# Shaping a nanobody against a Brevundimonas DUF7662 protein

The target is a DUF7662 domain-containing protein from Brevundimonas, possibly a single domain of it: MAKYDPLRDYLLRQRAAEVDLSFREIERKLGYMLPNRAARPEWWASAGAPGPGEVQKQAWRAAGYDAALVGEERVQFRRHSMPATAE

The starting binder is a 122-residue nanobody: QWQLVESGGGLVQAGGSLRLSCTASGFTGRILMSGWYRQTAGNEREWVAFITMFDVETYADSVKGRFTISRDNAKNTVYLQMNSLKPEDTAVYYCATLADVDPSSDDLKTYWGQGTPVTVSS

Here is the predicted structure of the unmutated complex.
Amino acid sequence: MAKYDPLRDYLLRQRAAEVDLSFREIERKLGYMLPNRAARPEWWASAGAPGPGEVQKQAWRAAGYDAALVGEERVQFRRHSMPATAE
Amino acid sequence: QWQLVESGGGLVQAGGSLRLSCTASGFTGRILMSGWYRQTAGNEREWVAFITMFDVETYADSVKGRFTISRDNAKNTVYLQMNSLKPEDTAVYYCATLADVDPSSDDLKTYWGQGTPVTVSS
């Protein structure tokens, strides 16, 4: 099971266009702590396709969500119509 | 090698119905999400609907209550039932599939069909 699969699968089950989770809630779903870099907004939100070291972004983008840090240790996942492109 | 094959488009009168199909022919990986986009001349592709591997359906506001997405796992096929069609629904409709073809690479990719034209006349 890939590191962020539990978060991906949780989001794939959500009907809501917006899902708010705290770091604690995310860590409970994952079974381990988020890295220190998760406190930085760019760890959650960025334009473009995820790079090789950005496996966490693949998880929520695979569920059709973008993520944003919306407060101290809180994350909003927003499902939207942004196209995903295949090469 | 596998491909997405769309069908079911065509010409229909306003108020009519069409059912689009998209089959992942020859596919052996895992499909996480499938959906439909549409595109009119001179515009970007517009999202229409998604369905996830857990059968969660999500729709664009412009089609809610008129369109229904569904899937048949045994056939690797996703459907878009389009009811109460309007001239504004005229577009080329594209099937899109987010799939894990090679799980060892950790790369998920979105694959696109070639498009099926839909024309709704008044």

The target site includes a helical stretch from Asp5 to Arg13, the adjoining Gln14 and Arg15, a patch around Ala62, and the tail from Arg79 onward. All structures and outcomes here are computed predictions, not laboratory measurements. Numbering is sequential along each chain and follows no antibody scheme.

Each design alters the working design, the best one so far. Initially that is the starting nanobody, which has no reliable pose on the target.

## 1. Arg30→Glu + Leu32→Gln

Neither CDR1 residue has assignable contacts. Does Arg30→Glu + Leu32→Gln make the nanobody a weaker binder?

Result: Yes, predicted binding is weaker, and the pose stays uncertain. Reversing a charge or losing a hydrophobic side chain could be responsible.

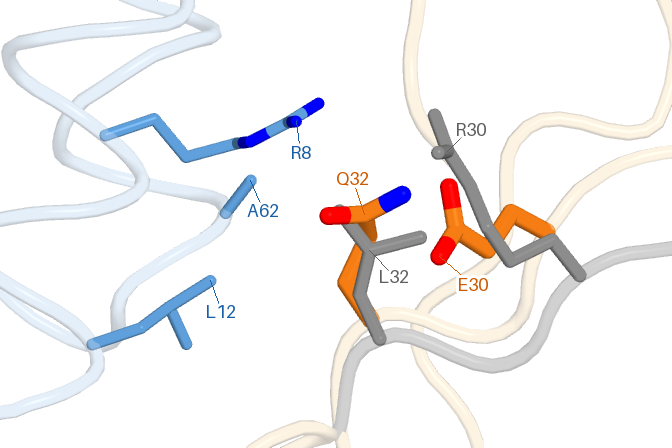
Arg30→Glu + Leu32→Gln with target Arg8, Leu12 and Ala62, showing old side chains in gray, new ones in orange and target residues in blue. In every panel, a dashed line is a polar contact in that particular model; the text goes by what most predictions agree on, which may be fewer bonds.

## 2. Tyr111→Thr

Binder Tyr111, in CDR3, has no established partner. Should Tyr111→Thr be considered a downgrade?

Result: No, it is predicted to be essentially a lateral move, still without a dependable pose. The ring seems to matter little at this stage, and the working design keeps tyrosine.

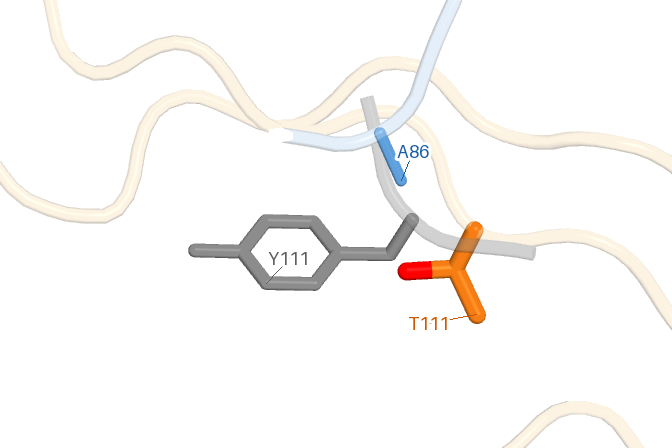
Tyr111→Thr with target Ala86.

## 3. Glu57→Tyr

The contacts of binder Glu57, in CDR2, are unknown. How does Glu57→Tyr affect the bound state?

Result: The modelled bound state is destabilised. No trustworthy pose emerges to explain why an aromatic ring does worse than the acid.

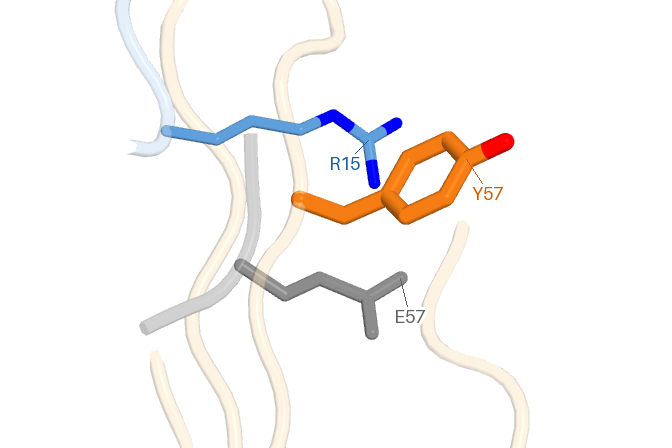
Glu57→Tyr with target Arg15.

## 4. Met53→Ile + Glu57→Pro

Neither CDR2 residue can be placed against the target. Is binding worse or better with Met53→Ile + Glu57→Pro?

Result: Worse, by prediction. Both replacements restrict local flexibility, but the placement remains unresolved and the cause unclear.

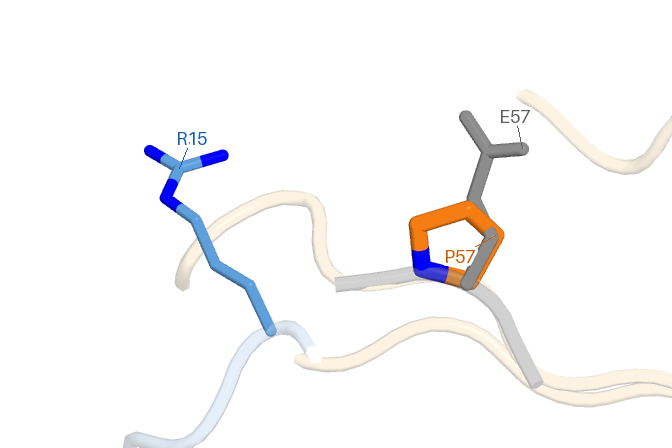
Glu57→Pro with target Arg15, the old binder overlaid on the new pose.

## 5. Thr52→Ser + Leu108→Val

Binder Thr52 in CDR2 and Leu108 in CDR3 lack defined contacts. Is complex formation favoured or disfavoured by Thr52→Ser + Leu108→Val?

Result: It is predicted to be disfavoured, so the starting nanobody stays. Each side chain loses a carbon, but no reliable pose shows which loss matters.

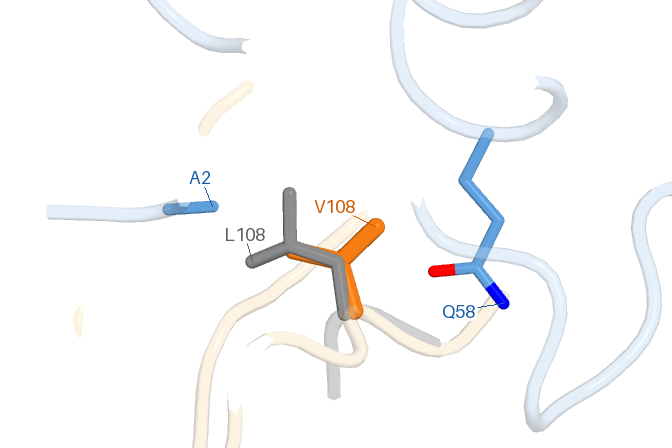
Leu108→Val with target Ala2 and Gln58, the old binder overlaid on the new pose.

## 6. Thr58→Asn + Asp100→Glu

Binder Thr58 in CDR2 and Asp100 in CDR3 have no known partners. Does Thr58→Asn + Asp100→Glu make the nanobody stick better?

Result: Yes, predicted binding improves, and both replacements enter the working design. A credible pose appears, with Asn58 against target Arg79 and Glu100 making no lasting contact. That suggests a role for Asn58, although neither replacement is tested alone.

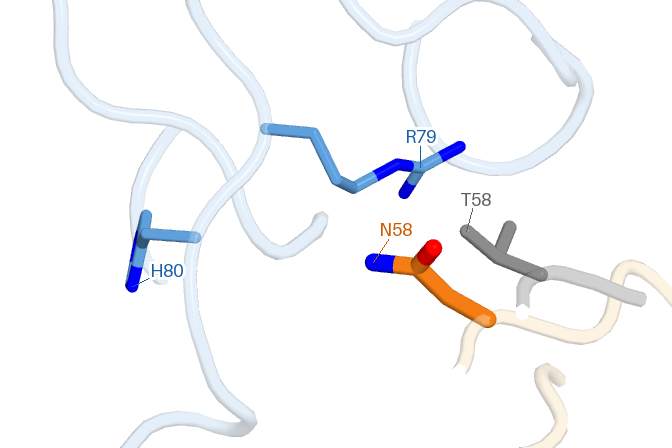
Thr58→Asn with target Arg79 and His80.

## 7. Asp106→Gly

In CDR3, Asp106 rests on target Ala2 and hydrogen-bonds to its backbone. Does Asp106→Gly weaken binding?

Result: No, predicted binding is stronger, and glycine is kept. Gly106 only grazes target Arg8. Binder Thr110 gains contact with target Thr85, while binder Thr52 loses its hydrogen bond to the target's Leu12 backbone. Glycine's flexibility may let CDR3 settle more comfortably.

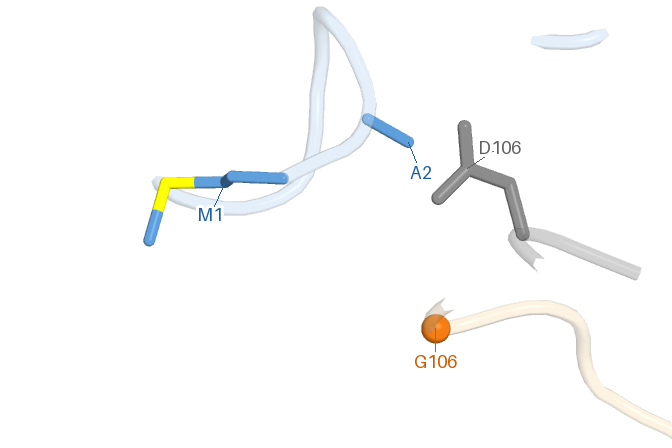
Asp106→Gly with target Met1 and Ala2.

## 8. Met33→Ile + Phe54→Tyr

In CDR1, Met33 touches target Ala63 and Met82. In CDR2, Phe54 lies against target Leu12 and Arg13, its backbone hydrogen-bonding to Arg15. Is Met33→Ile + Phe54→Tyr a downgrade?

Result: Yes, a large predicted downgrade, and the pose becomes unreliable. Branching at position 33 or an added hydroxyl at 54 may spoil a close hydrophobic fit.

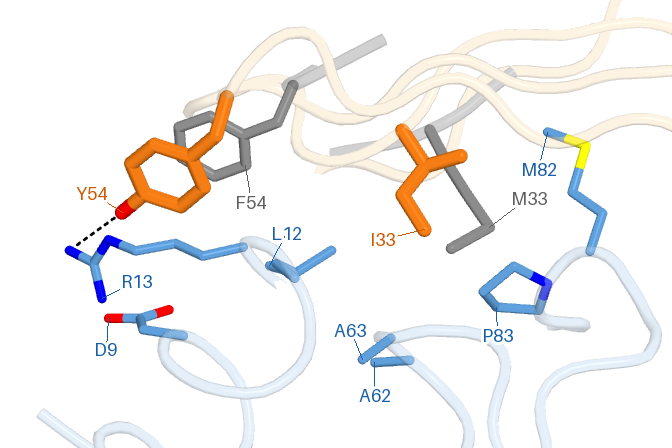
Met33→Ile + Phe54→Tyr with target residues including Leu12, Arg13, Ala63 and Met82.

## 9. Val56→Gln

Binder Val56, in CDR2, leans on target Arg15. What does Val56→Gln do to the bound state?

Result: The modelled bound state is greatly destabilised, leaving no clear pose. Compact valine probably suits the hydrocarbon part of arginine better than a longer, polar side chain does.

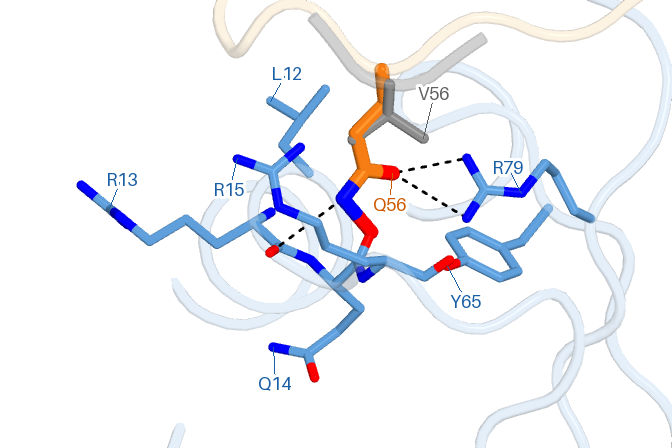
Val56→Gln with target residues including Gln14, Arg15 and Arg79.

## 10. Asp55→Ser + Asn58→Pro

In CDR2, Asp55 brushes target Arg15, while Asn58 contacts target Arg79 and hydrogen-bonds to the His80 backbone. Is binding worse or better with Asp55→Ser + Asn58→Pro?

Result: Much worse in the prediction, with no dependable placement. Proline cannot reproduce the amide's hydrogen bond and may distort the backbone, though serine could share the blame.

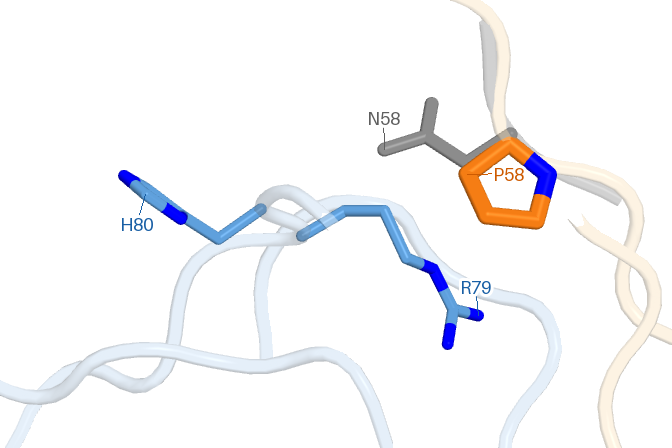
Asn58→Pro with target Arg79 and His80, the variant overlaid on the earlier pose.

## 11. Met53→Ile + Glu57→Pro + Leu108→Val

Binder Met53 and Glu57 make no persistent contact, and Leu108 skims target Arg8, Ala62 and Thr85. Does Met53→Ile + Glu57→Pro + Leu108→Val favour or disfavour complex formation?

Result: Formation is predicted to be favoured, and all three join the working design. Val108 sits against target Ala62, Pro57 grazes target Arg15, and Ile53 has no steady partner.

Binder Arg30 and Glu100 gain salt bridges to target Asp9 and Arg8, respectively. These may outweigh Glu100 approaching the like-charged target Asp5 and binder Thr110 losing its packing against target Thr85. All three replacements appear in the unsuccessful designs 4 and 5, so their value apparently depends on the surrounding sequence.

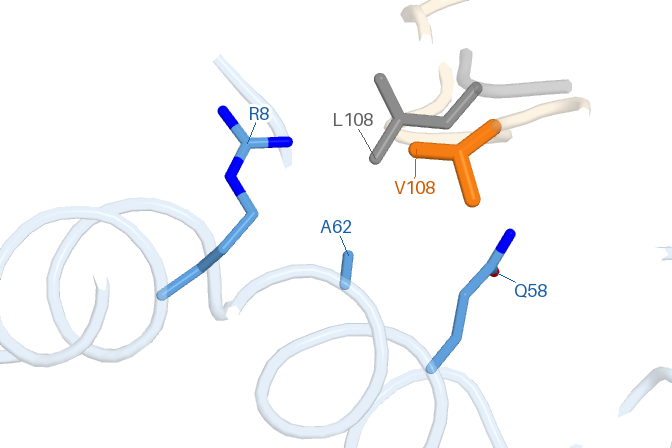
Leu108→Val with target Arg8, Gln58 and Ala62.

## 12. Asp55→Gly + Asn58→Thr

Binder Asp55 lightly touches target Arg15, and Asn58 engages target Arg79 and the His80 backbone. Does Asp55→Gly + Asn58→Thr make the nanobody stick better?

Result: No, predicted binding is far worse. Gly55 still brushes Arg15, and Thr58 meets Arg79 but lacks the hydrogen bond. Binder Met33 gains target Leu12, yet binder Trp47 loses target Met82, and binder Phe50 loses target Gly64 and Ser81. The missing hydrogen bond plausibly matters, though glycine may also loosen the loop.

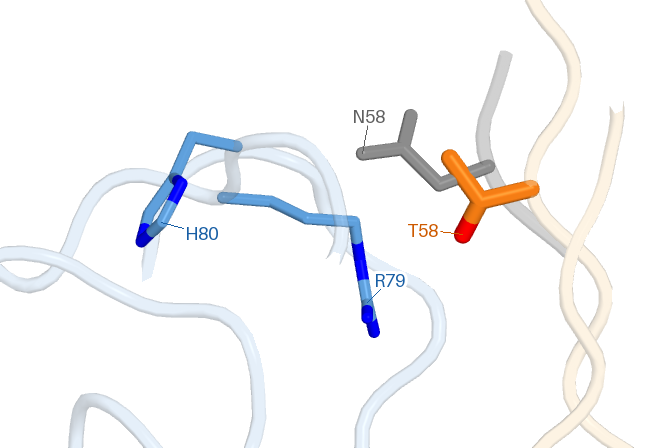
Asn58→Thr with target Arg79 and His80.

## 13. Phe50→Asn + Phe54→Val + Val108→Gln

In CDR2, Phe50 covers target Gly64, Arg79, Ser81 and Met82. Binder Phe54 meets target Leu12 and Arg13, and binder Val108 meets target Ala62. Does Phe50→Asn + Phe54→Val + Val108→Gln make a weaker binder?

Result: Yes, it is predicted to be far weaker, with no convincing pose. Losing two aromatic rings probably removes much of the packing, but the three effects cannot be separated.

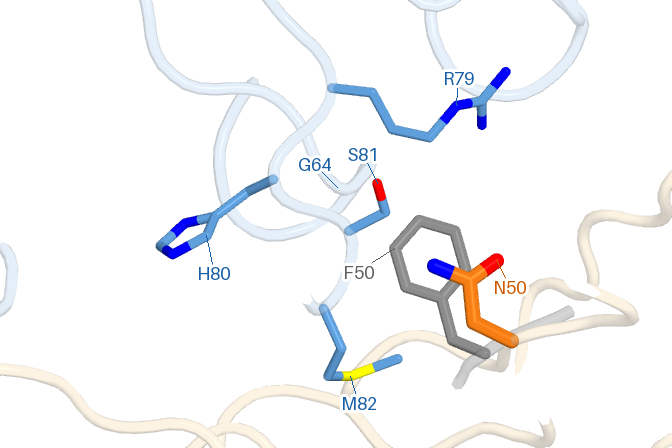
Phe50→Asn with target Gly64, Arg79, His80, Ser81 and Met82.

## 14. Met33→His

Binder Met33 nestles against target Ala63 and Met82. Should Met33→His count as a downgrade?

Result: Yes, a severe predicted downgrade. His33 hydrogen-bonds to the target's Ala62 backbone and touches Pro83. Binder Trp47 and Phe50 also reach Pro83, and binder Phe54 reaches target Asp9. However, binder Tyr37 loses its hydrogen bond to the target's Met82 backbone, and Phe50 leaves target Gly64 and Ser81. The rigid, polar ring seems to unseat the target's tail.

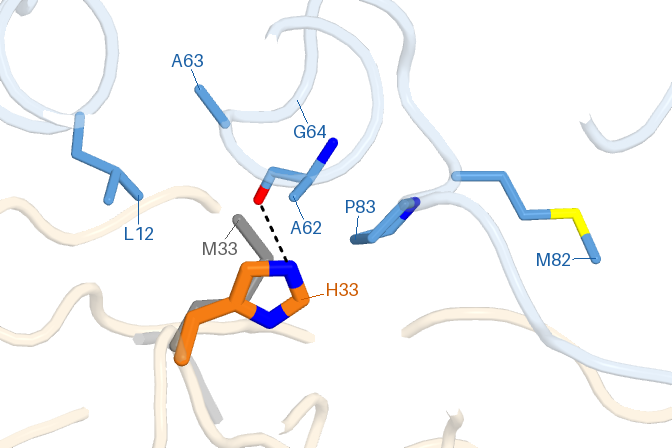
Met33→His with target residues including Ala62, Ala63, Met82 and Pro83.

## 15. Phe54→Leu

Binder Phe54 lies across target Leu12 and Arg13. Is binding worse or better with Phe54→Leu?

Result: Predicted binding is much worse, and the pose is no longer dependable. Leucine is also hydrophobic, so this helix surface appears to need phenylalanine's broad, flat shape.

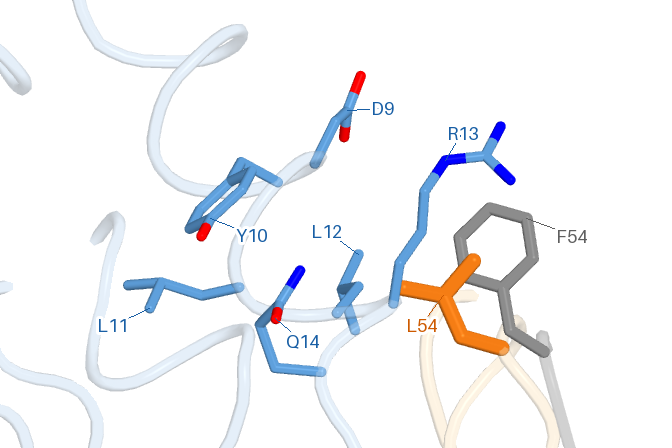
Phe54→Leu with target Asp9 through Gln14, the variant overlaid on the earlier pose.

## 16. Val56→Lys

Binder Val56 now contacts target Gln14 and Arg15. Is complex formation favoured or disfavoured by Val56→Lys?

Result: Strongly disfavoured in the prediction, with no settled pose. Like glutamine, lysine may be too long and polar here, and its charge could also repel Arg15.

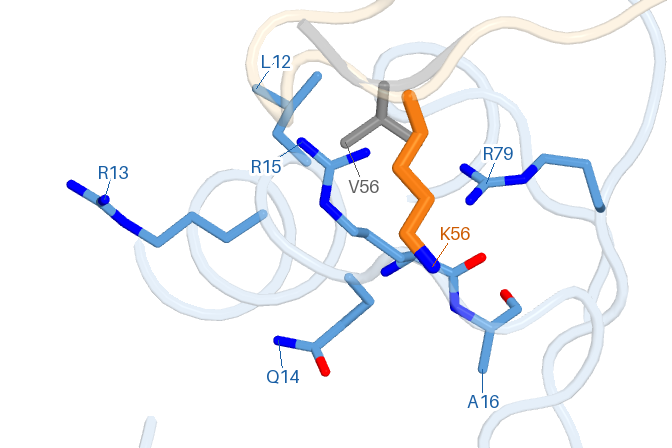
Val56→Lys with target Leu12 through Ala16 and Arg79, the variant overlaid on the earlier pose.

## 17. Ala96→Tyr

At the base of CDR3, Ala96 touches target Met82. How does Ala96→Tyr affect the bound state?

Result: The computed bound state is heavily destabilised, and the placement becomes uncertain. Tyrosine probably fills the space that Met82 needs.

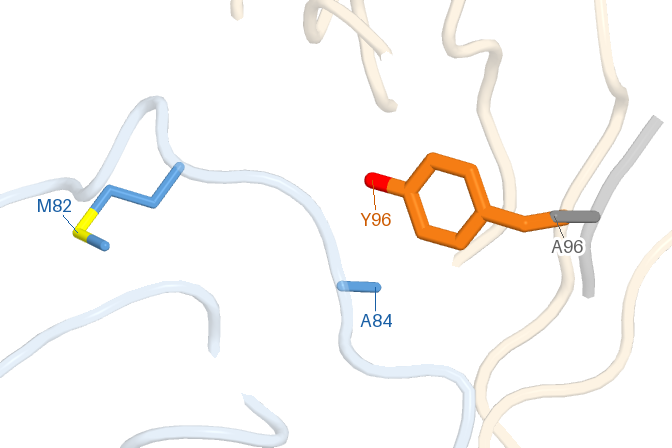
Ala96→Tyr with target Met82 and Ala84.

## 18. Leu98→Ile

In CDR3, Leu98 spans target Ala62 and Pro83. Does Leu98→Ile help the nanobody stick?

Result: No, predicted binding is far worse. Ile98 merely grazes Ala62. Binder Asn58 gains a hydrogen bond to target Arg79, but binder Tyr37 and Phe50 lose the same contacts as in design 14. Moving the branch closer to the backbone apparently disturbs the wider fit.

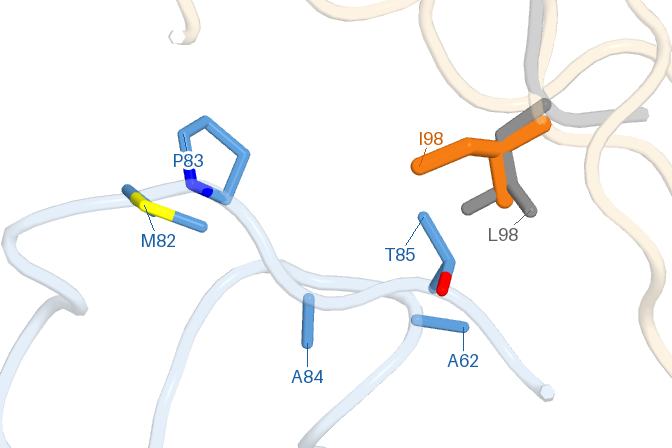
Leu98→Ile with target Ala62 and Met82 through Thr85.

## 19. Val56→Glu

Binder Val56 rests against target Gln14 and Arg15. Does Val56→Glu weaken binding?

Result: Yes, predicted binding is much weaker. Glu56 forms a salt bridge with target Arg78, but in a different pose. Neutral, positive and negative replacements all do badly here, suggesting that compact, nonpolar shape matters more than charge.

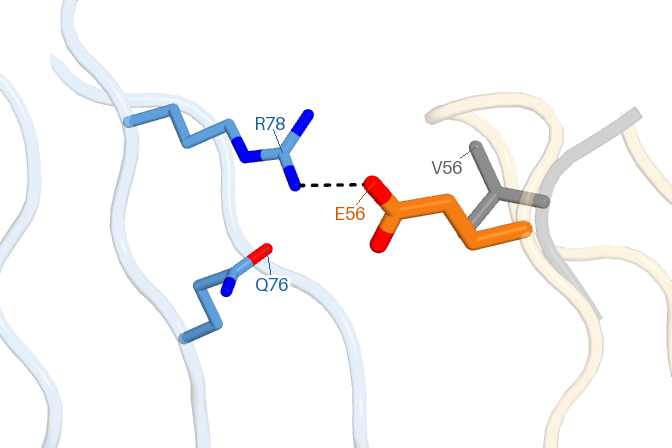
Val56→Glu with target Gln76 and Arg78, the old binder overlaid on the new pose.

## What does this target want from a binder?

The best overall is design 11, which carries Met53→Ile + Glu57→Pro + Thr58→Asn + Asp100→Glu + Asp106→Gly + Leu108→Val. It is predicted to bind far better than the start, through a confidently modelled interface.

Its sequence is: QWQLVESGGGLVQAGGSLRLSCTASGFTGRILMSGWYRQTAGNEREWVAFITIFDVPNYADSVKGRFTISRDNAKNTVYLQMNSLKPEDTAVYYCATLAEVDPSSGDVKTYWGQGTPVTVSS

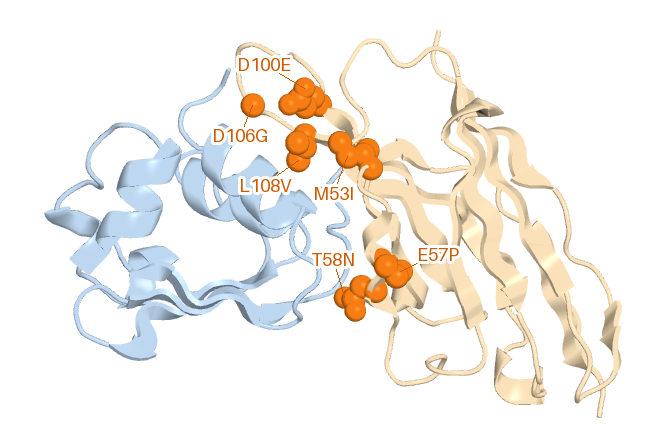
The final complex, with the target pale blue, the binder pale orange and side chains that differ from the start as orange spheres.

The predictions favour a close fit around target Met82, built from the binder's flexible Met33, aromatic Trp47 and Phe50, and small Ala96. Binder Tyr37, Asn58 and Thr110 hold the target tail's backbone through hydrogen bonds, while nonpolar Leu98 and Val108 cover target Ala62.

From target Leu12 to Arg15, they favour packing by binder Leu32, Thr52, a flat Phe54 and a compact Val56. Salt bridges join binder Arg30, Glu100 and Lys109 to target Asp9, Arg8 and Glu87, respectively, and glycine is preferred to aspartate at binder position 106.

In the binder, the predictions argue against bulk at 96, long polar side chains at 56, histidine at 33, and even the conservative Phe54→Leu and Leu98→Ile. An added hydrogen bond or salt bridge is not expected to help when it comes at the cost of this packing.